# Nanobody edits at the interface with a MerR-type helix-turn-helix protein

Target, an HTH merR-type domain-containing protein from Desulfobacterales (possibly a single domain of it): MNIQDYSIGDTAKFSGASMKQIRNWEAKGYIPTADRVVSGDRSYRRFNLKQLELITSIKNLLDEGYTLPAAAEKAASEMR

Starting binder, a nanobody (VHH) of 125 residues: QVQLVESGGGVVQPGRSLRLSCAASGSTYVLLDEGWYRQAPGKQRELVASIDYFGRSTNYADSVKGRFTISRDNSKNTMYLQMNSLKPEDTAVYYCYARYLRRGRGAPASSTDYWGQGTQVTVSS

The site on the target was largely helical, taking in Asp10, Lys13 and Phe14, a stretch from Leu49 to Glu64, and residues near the C-terminus. The N-terminal loop lay alongside. Numbering runs sequentially along each chain and follows no antibody scheme.

Nothing was measured experimentally, and all structures and binding effects are computational predictions. Each trial edited the best binder so far, called the working design, and was compared with it.

## Target Phe14 and its surroundings

The predicted consequence of Y53N+L101F was weakened binding. Binder Tyr53 in CDR2 had only grazed target Phe14, whereas Leu101 in CDR3 had rested against target Phe14, Leu52 and Thr56. The variant could not be placed reliably on the target. A rigid phenyl ring may fit this mostly nonpolar patch less well than leucine, although the loss of the tyrosine could also have contributed.

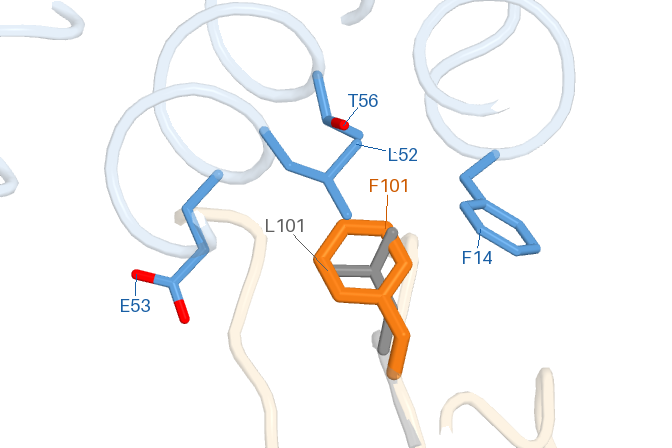
L101F beside target Phe14, Leu52, Glu53 and Thr56, with the old side chain gray, the new one orange and target residues blue, as in all close-ups. Throughout, dashed lines are the polar contacts of just the one model drawn; only those that persist from model to model count as bonds in the text.

With D33Y+Y97G introduced, the predicted affinity held roughly steady, and the working design was retained. In CDR1, binder Asp33 had hydrogen-bonded to target Tyr6, and its tyrosine replacement lay against target Met1 and Ile3. In CDR3, glycine gave up the marginal contact of binder Tyr97 with target Met1. New nonpolar packing may have offset the lost hydrogen bond.

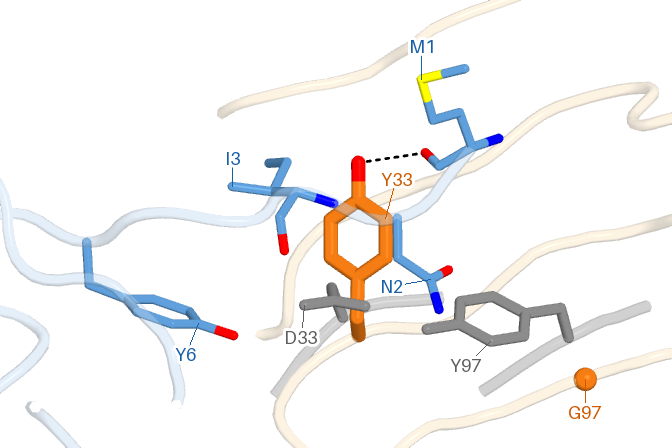
D33Y and Y97G with target Met1, Asn2, Ile3 and Tyr6.

The next trial concerned V30K+R105K, which was predicted to hurt binding. Binder Val30 in CDR1 had packed against target Phe14, and Arg105 in CDR3 against target Glu64. No dependable binding mode emerged. Lysine kept the positive charge at 105, so a charged side chain replacing valine beside the aromatic ring seemed the likelier problem.

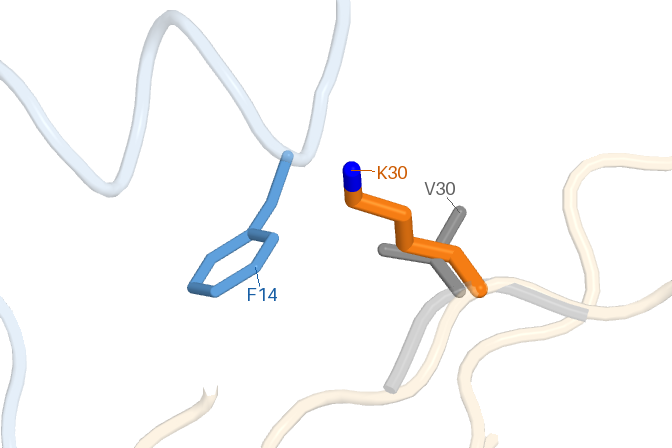
V30K next to target Phe14.

Carrying V30F+A109L, the binder was greatly impaired in predicted binding, and its position on the target became uncertain. Binder Val30 had contacted target Phe14. Ala109 in CDR3 had sat against target Glu53 and Thr56, with its backbone hydrogen-bonded to target Ser57. Both edits added bulk, and a backbone held so near a helix probably left little room for leucine.

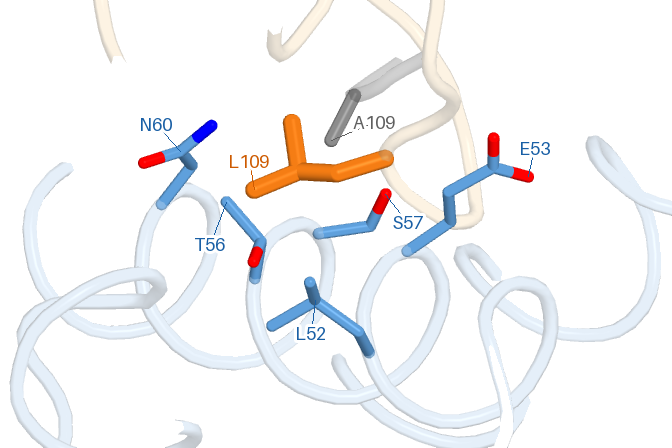
A109L, with the variant laid onto the earlier pose, among target Leu52, Glu53, Thr56, Ser57 and Asn60.

## CDR1 and the neighbouring loops

D33T+E34M versus the working design gave a large predicted advantage to the working design. Binder Asp33 had hydrogen-bonded to target Tyr6, while its neighbour Glu34 had no persistent partner on the target. The variant yielded no trustworthy complex. The contacts did not explain so large a loss, since Asp33 had already been replaced by tyrosine in a tolerated pair.

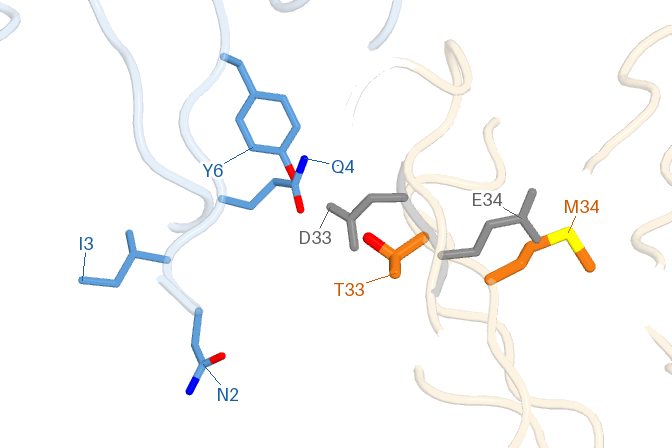
D33T and E34M near target Asn2, Ile3, Gln4 and Tyr6.

The computed consequence of L31N+A109L was much weaker binding, again without a well-defined complex. Binder Leu31 in CDR1 had only brushed target Phe14, whereas Ala109 had lain close against the target helix. Two large losses sharing A109L pointed to crowding at 109, though that edit was never tested alone.

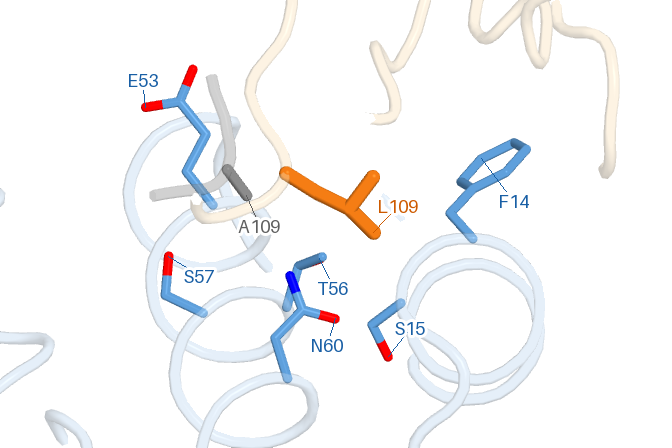
A109L, superposed on the earlier pose, with target Phe14, Ser15, Glu53, Thr56, Ser57 and Asn60.

With F54I+G106H introduced, the predicted affinity fell. Binder Phe54 in CDR2 had spread across target Asp10, Lys13 and Phe14, and the backbone of Gly106 in CDR3 had hydrogen-bonded to target Glu64. The variant's placement was unresolved. Isoleucine lacks the broad, flat face of phenylalanine, and a bulky histidine may have disturbed the CDR3 loop.

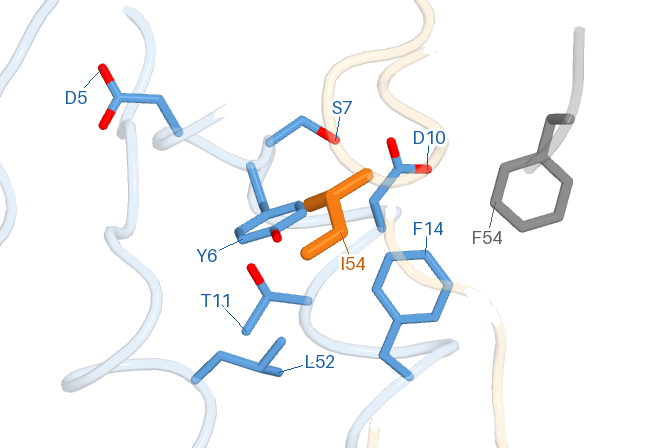
F54I, superposed on the earlier pose, with target Tyr6, Asp10, Thr11, Phe14 and Leu52.

L32I+R99K came next and was predicted to leave binding about the same, so it was not adopted. Binder Leu32 in CDR1 had touched target Phe14 and Leu52, while isoleucine reached only Phe14. Binder Lys99 in CDR3 packed against target Leu49 as arginine had, presumably through its aliphatic stem. The backbone hydrogen bond from binder Gly106 to target Glu64 disappeared at no evident net cost.

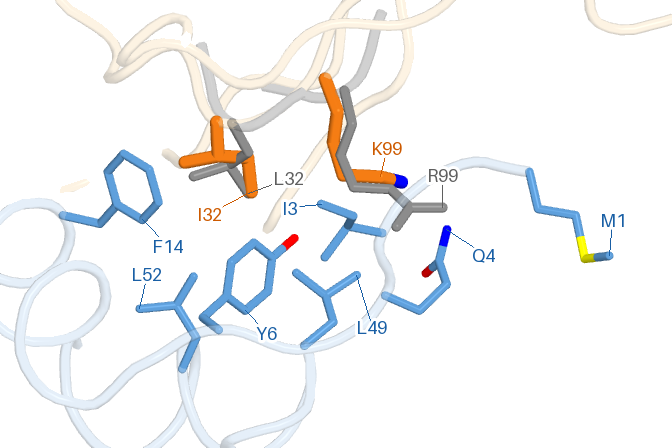
L32I and R99K with target Ile3, Tyr6, Phe14, Leu49 and Leu52.

## CDR3 along the target helices

Carrying R103P+R105S, the binder was severely impaired in modelled binding. Binder Arg103 had hydrogen-bonded to the backbone of target Lys13 and Phe14 and lain against target Phe14, Ser15 and Thr56. Binder Arg105 had met target Glu64. No credible arrangement was found for the variant. The pair removed two positive charges from a loop near that glutamate, and proline may also have constrained the backbone unfavourably.

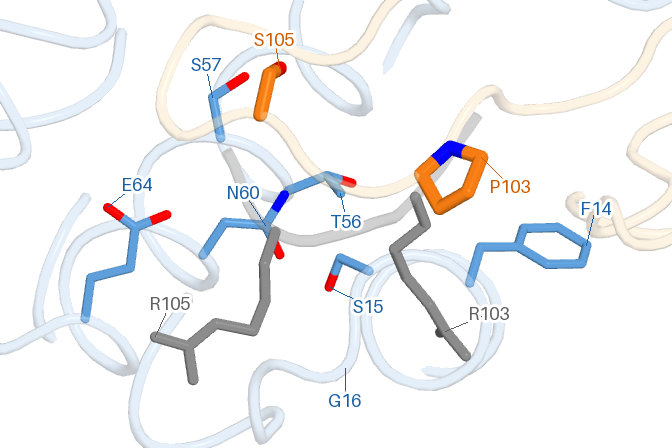
R103P and R105S, superposed on the earlier pose, with target Phe14, Ser15, Thr56, Asn60 and Glu64.

Between L101R+G104L and the working design, the predicted advantage lay heavily with the working design. Binder Leu101 had covered target Phe14, Leu52 and Thr56, and the Gly104 backbone had hydrogen-bonded to target Asn60. The variant had no convincing docked position. Arginine brought charge to a largely nonpolar patch, while leucine may have blocked a loop conformation open to glycine.

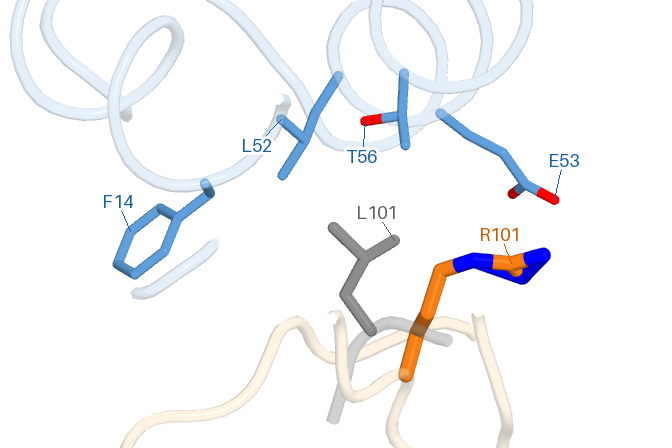
L101R with target Phe14, Leu52, Glu53 and Thr56.

The predicted consequence of P108I+S111V was greatly strengthened binding, and this variant became the working design. Binder Ile108 packed against target Glu78 as proline had. Val111 lost the serine side chain's hydrogen bond to target Glu53 but kept the backbone one, and packed against both target Leu49 and Glu53. Better nonpolar coverage of the helices plausibly helped, although the two edits could not be separated.

Other contacts shifted too. Binder Arg105 formed a salt bridge with target Glu64, and the Gly106 backbone switched from that glutamate to the backbone of target Asn60. Binder Arg99 replaced Asp33 as the hydrogen-bond partner of target Tyr6, and binder Asp52 no longer lay close to the like-charged target Asp10.

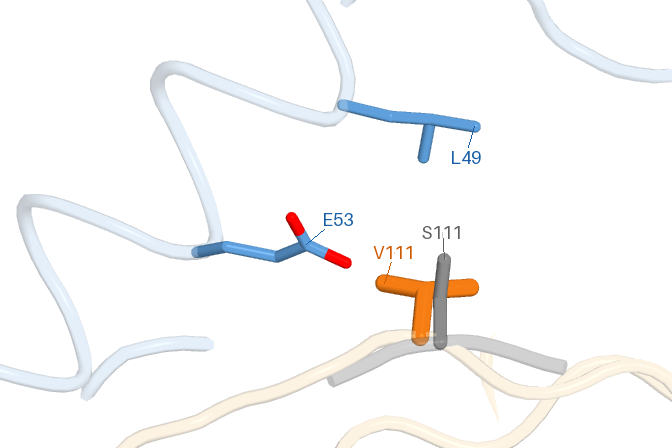
S111V beside target Leu49 and Glu53.

## The target helix bearing Asp10 and Phe14

With L32Y+Y97W introduced, the predicted affinity fell sharply, and the complex could not be modelled with confidence. Binder Leu32 had packed against target Phe14 and Leu52, and in the working design Tyr97 hydrogen-bonded to target Asn2. Both replacements were larger. Since isoleucine at 32 and glycine at 97 had been tolerated in earlier pairs, crowding was a reasonable interpretation.

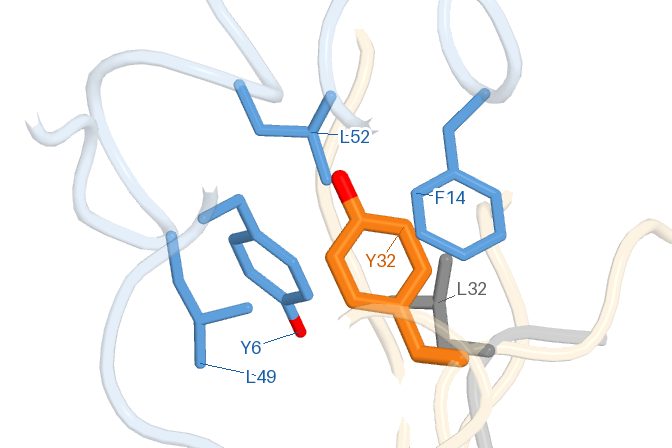
L32Y, superposed on the earlier pose, with target Tyr6, Phe14, Leu49 and Leu52.

Another trial combined V30L+Y53R, which was expected to hurt binding. Both binder positions packed against target Phe14 before and after. However, binder Arg103 lost its backbone partners at target Lys13 and Phe14 and its contact with target Ser15, and binder Asp52 again approached target Asp10. New packing of binder Ala107 against target Asn60 and Leu61 apparently did not compensate. The longer or charged side chains may have shifted the binder.

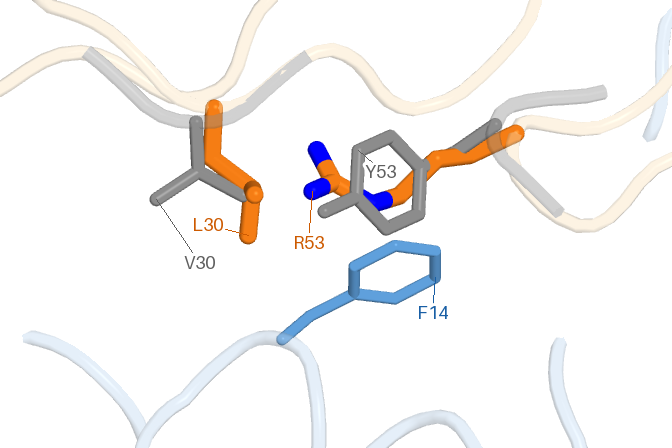
V30L and Y53R around target Phe14.

Carrying N59Y+L101H, the binder was far poorer in predicted binding, with no reliable pose. Binder Asn59 in CDR2 had only skimmed target Met1, whereas Leu101 had sat on target Phe14, Leu52 and Thr56. Histidine, like phenylalanine and arginine before it, may have matched that patch less well than leucine, though each came with another edit.

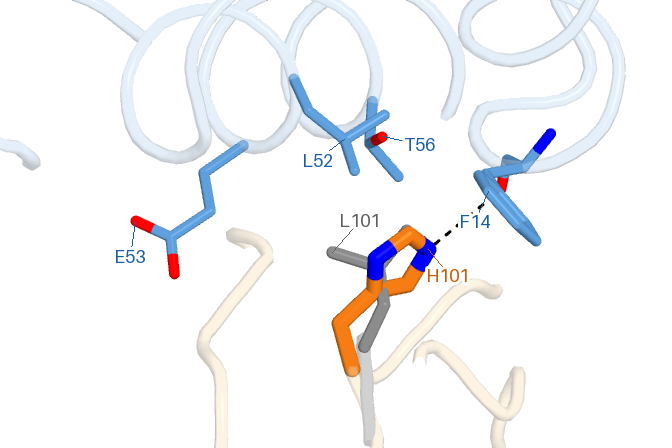
L101H with target Phe14, Leu52, Glu53 and Thr56.

R56H+T112V versus the working design gave the predicted advantage to the variant, which was carried forward. In CDR2, binder His56 hydrogen-bonded to target Asp10 in place of the arginine salt bridge. Binder position 112 in CDR3 had no lasting target contact with either residue.

Binder Arg103 traded its hydrogen bonds to the target backbone for a salt bridge with target Glu64. Binder Asp33 took back target Tyr6 from Arg99, and Asp52 came near target Asp10 again. The compact histidine may have suited the site, but the gain could also have been indirect.

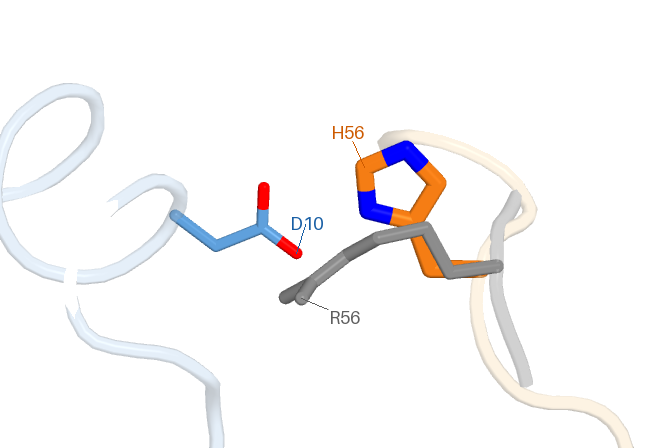
R56H beside target Asp10, with the old binder laid onto the new pose.

The computed consequence of F54Y+H56R was weakened binding. Binder Tyr54 kept target Lys13 and Phe14 but lost the contact that phenylalanine had made with target Asp10. The restored Arg56 hardly reached Asp10, to which histidine had hydrogen-bonded, and binder Val111 lost target Leu49. This was consistent with Phe54 and His56 jointly fitting the surface around the aspartate.

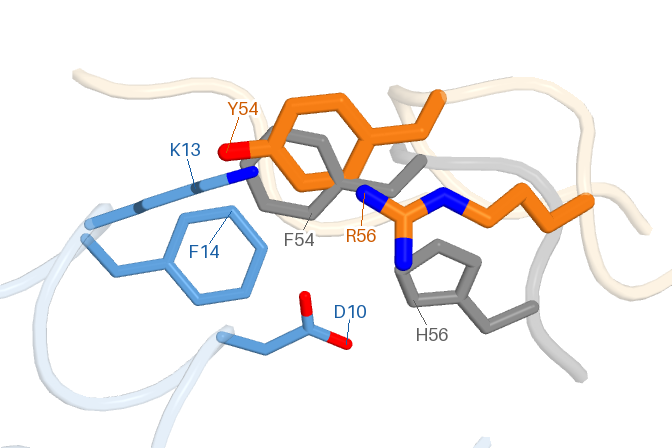
F54Y and H56R with target Asp10, Lys13 and Phe14.

## The target's N-terminal loop and the Leu49 patch

With N59L+G106S introduced, the predicted affinity rose, and the variant became the working design. Binder Asn59 had made only glancing contact with the target's N-terminal residues, whereas leucine packed against target Asn2 and Ile3. Binder Ser106, like glycine, just grazed target Leu61 and Lys74. The new nonpolar packing was the likelier source of the gain, even though binder Tyr97 lost its hydrogen bond and packing with target Asn2.

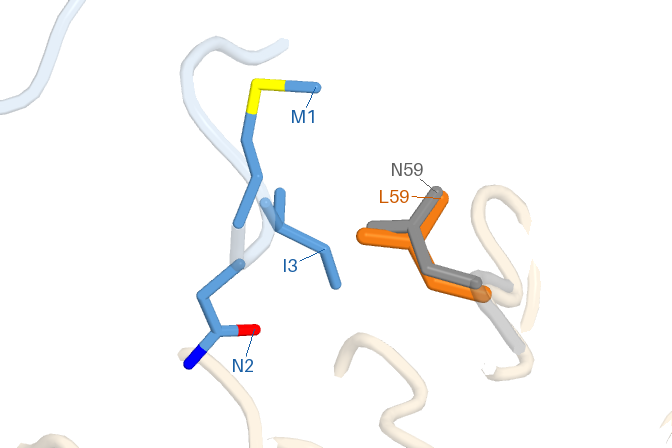
N59L with target Met1, Asn2 and Ile3.

S50T+V111Y followed and was predicted to hurt binding badly. In CDR2, binder Ser50 had hydrogen-bonded to target Asn2, whereas threonine packed against target Ile3. Binder Leu47 and Leu59 also lost target Asn2, and binder Ser57 lost target Ile3. Binder Tyr111 kept the same contacts as valine with target Leu49 and Glu53. The extra methyl group or the bulky ring may have pushed the binder off the N-terminal loop.

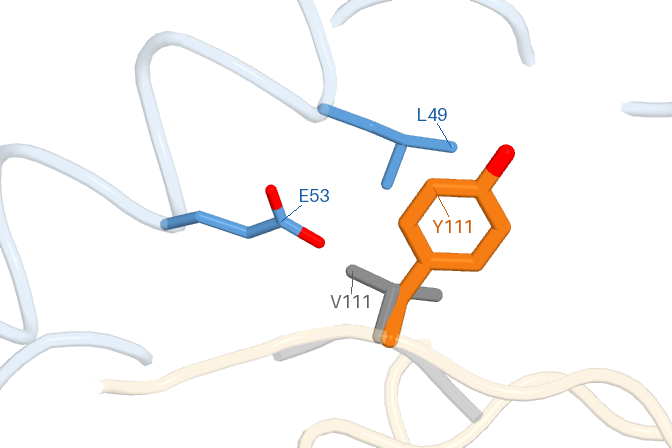
V111Y beside target Leu49 and Glu53.

## The assembled interface

The best design carried R56H+N59L+G106S+P108I+S111V+T112V. It was predicted to bind far better than the starting nanobody, and its interface was modelled with confidence.

Final binder: QVQLVESGGGVVQPGRSLRLSCAASGSTYVLLDEGWYRQAPGKQRELVASIDYFGHSTLYADSVKGRFTISRDNSKNTMYLQMNSLKPEDTAVYYCYARYLRRGRSAIASVVDYWGQGTQVTVSS

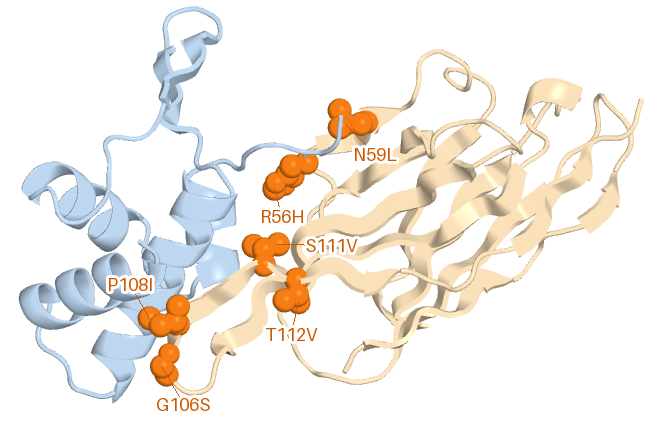
The whole final complex, with the target pale blue, the binder pale orange and side chains that differ from the start as orange spheres.

Because edits came in pairs, preferences at single positions remained inferences. The predictions favored nonpolar coverage of target Phe14, Leu52 and Thr56, using modest aliphatic residues at binder 30 and 32, aromatic rings at 53 and 54, and leucine at 101. Along the helices, they favored a small alanine at binder 109, valine at 111 against target Leu49 and Glu53, and isoleucine at 108 against target Ala75 and Glu78. Leucine at binder 59 suited target Asn2 and Ile3.

The favored polar contacts were binder Ser50 with target Asn2, binder His56 with target Asp10, and binder Arg103 with target Glu64. The backbones of binder 107, 109 and 111 hydrogen-bonded to target Asn60, Ser57 and Glu53, respectively. Binder Asp52 remained near the like-charged target Asp10 and was never edited.

The predictions argued against charged side chains facing target Phe14 at binder 30, 53 or 101, against replacing Phe54 or Leu101, and against removing both CDR3 arginines at 103 and 105. They also disfavored bulky side chains at binder 30, 32, 104, 106, 109 and 111.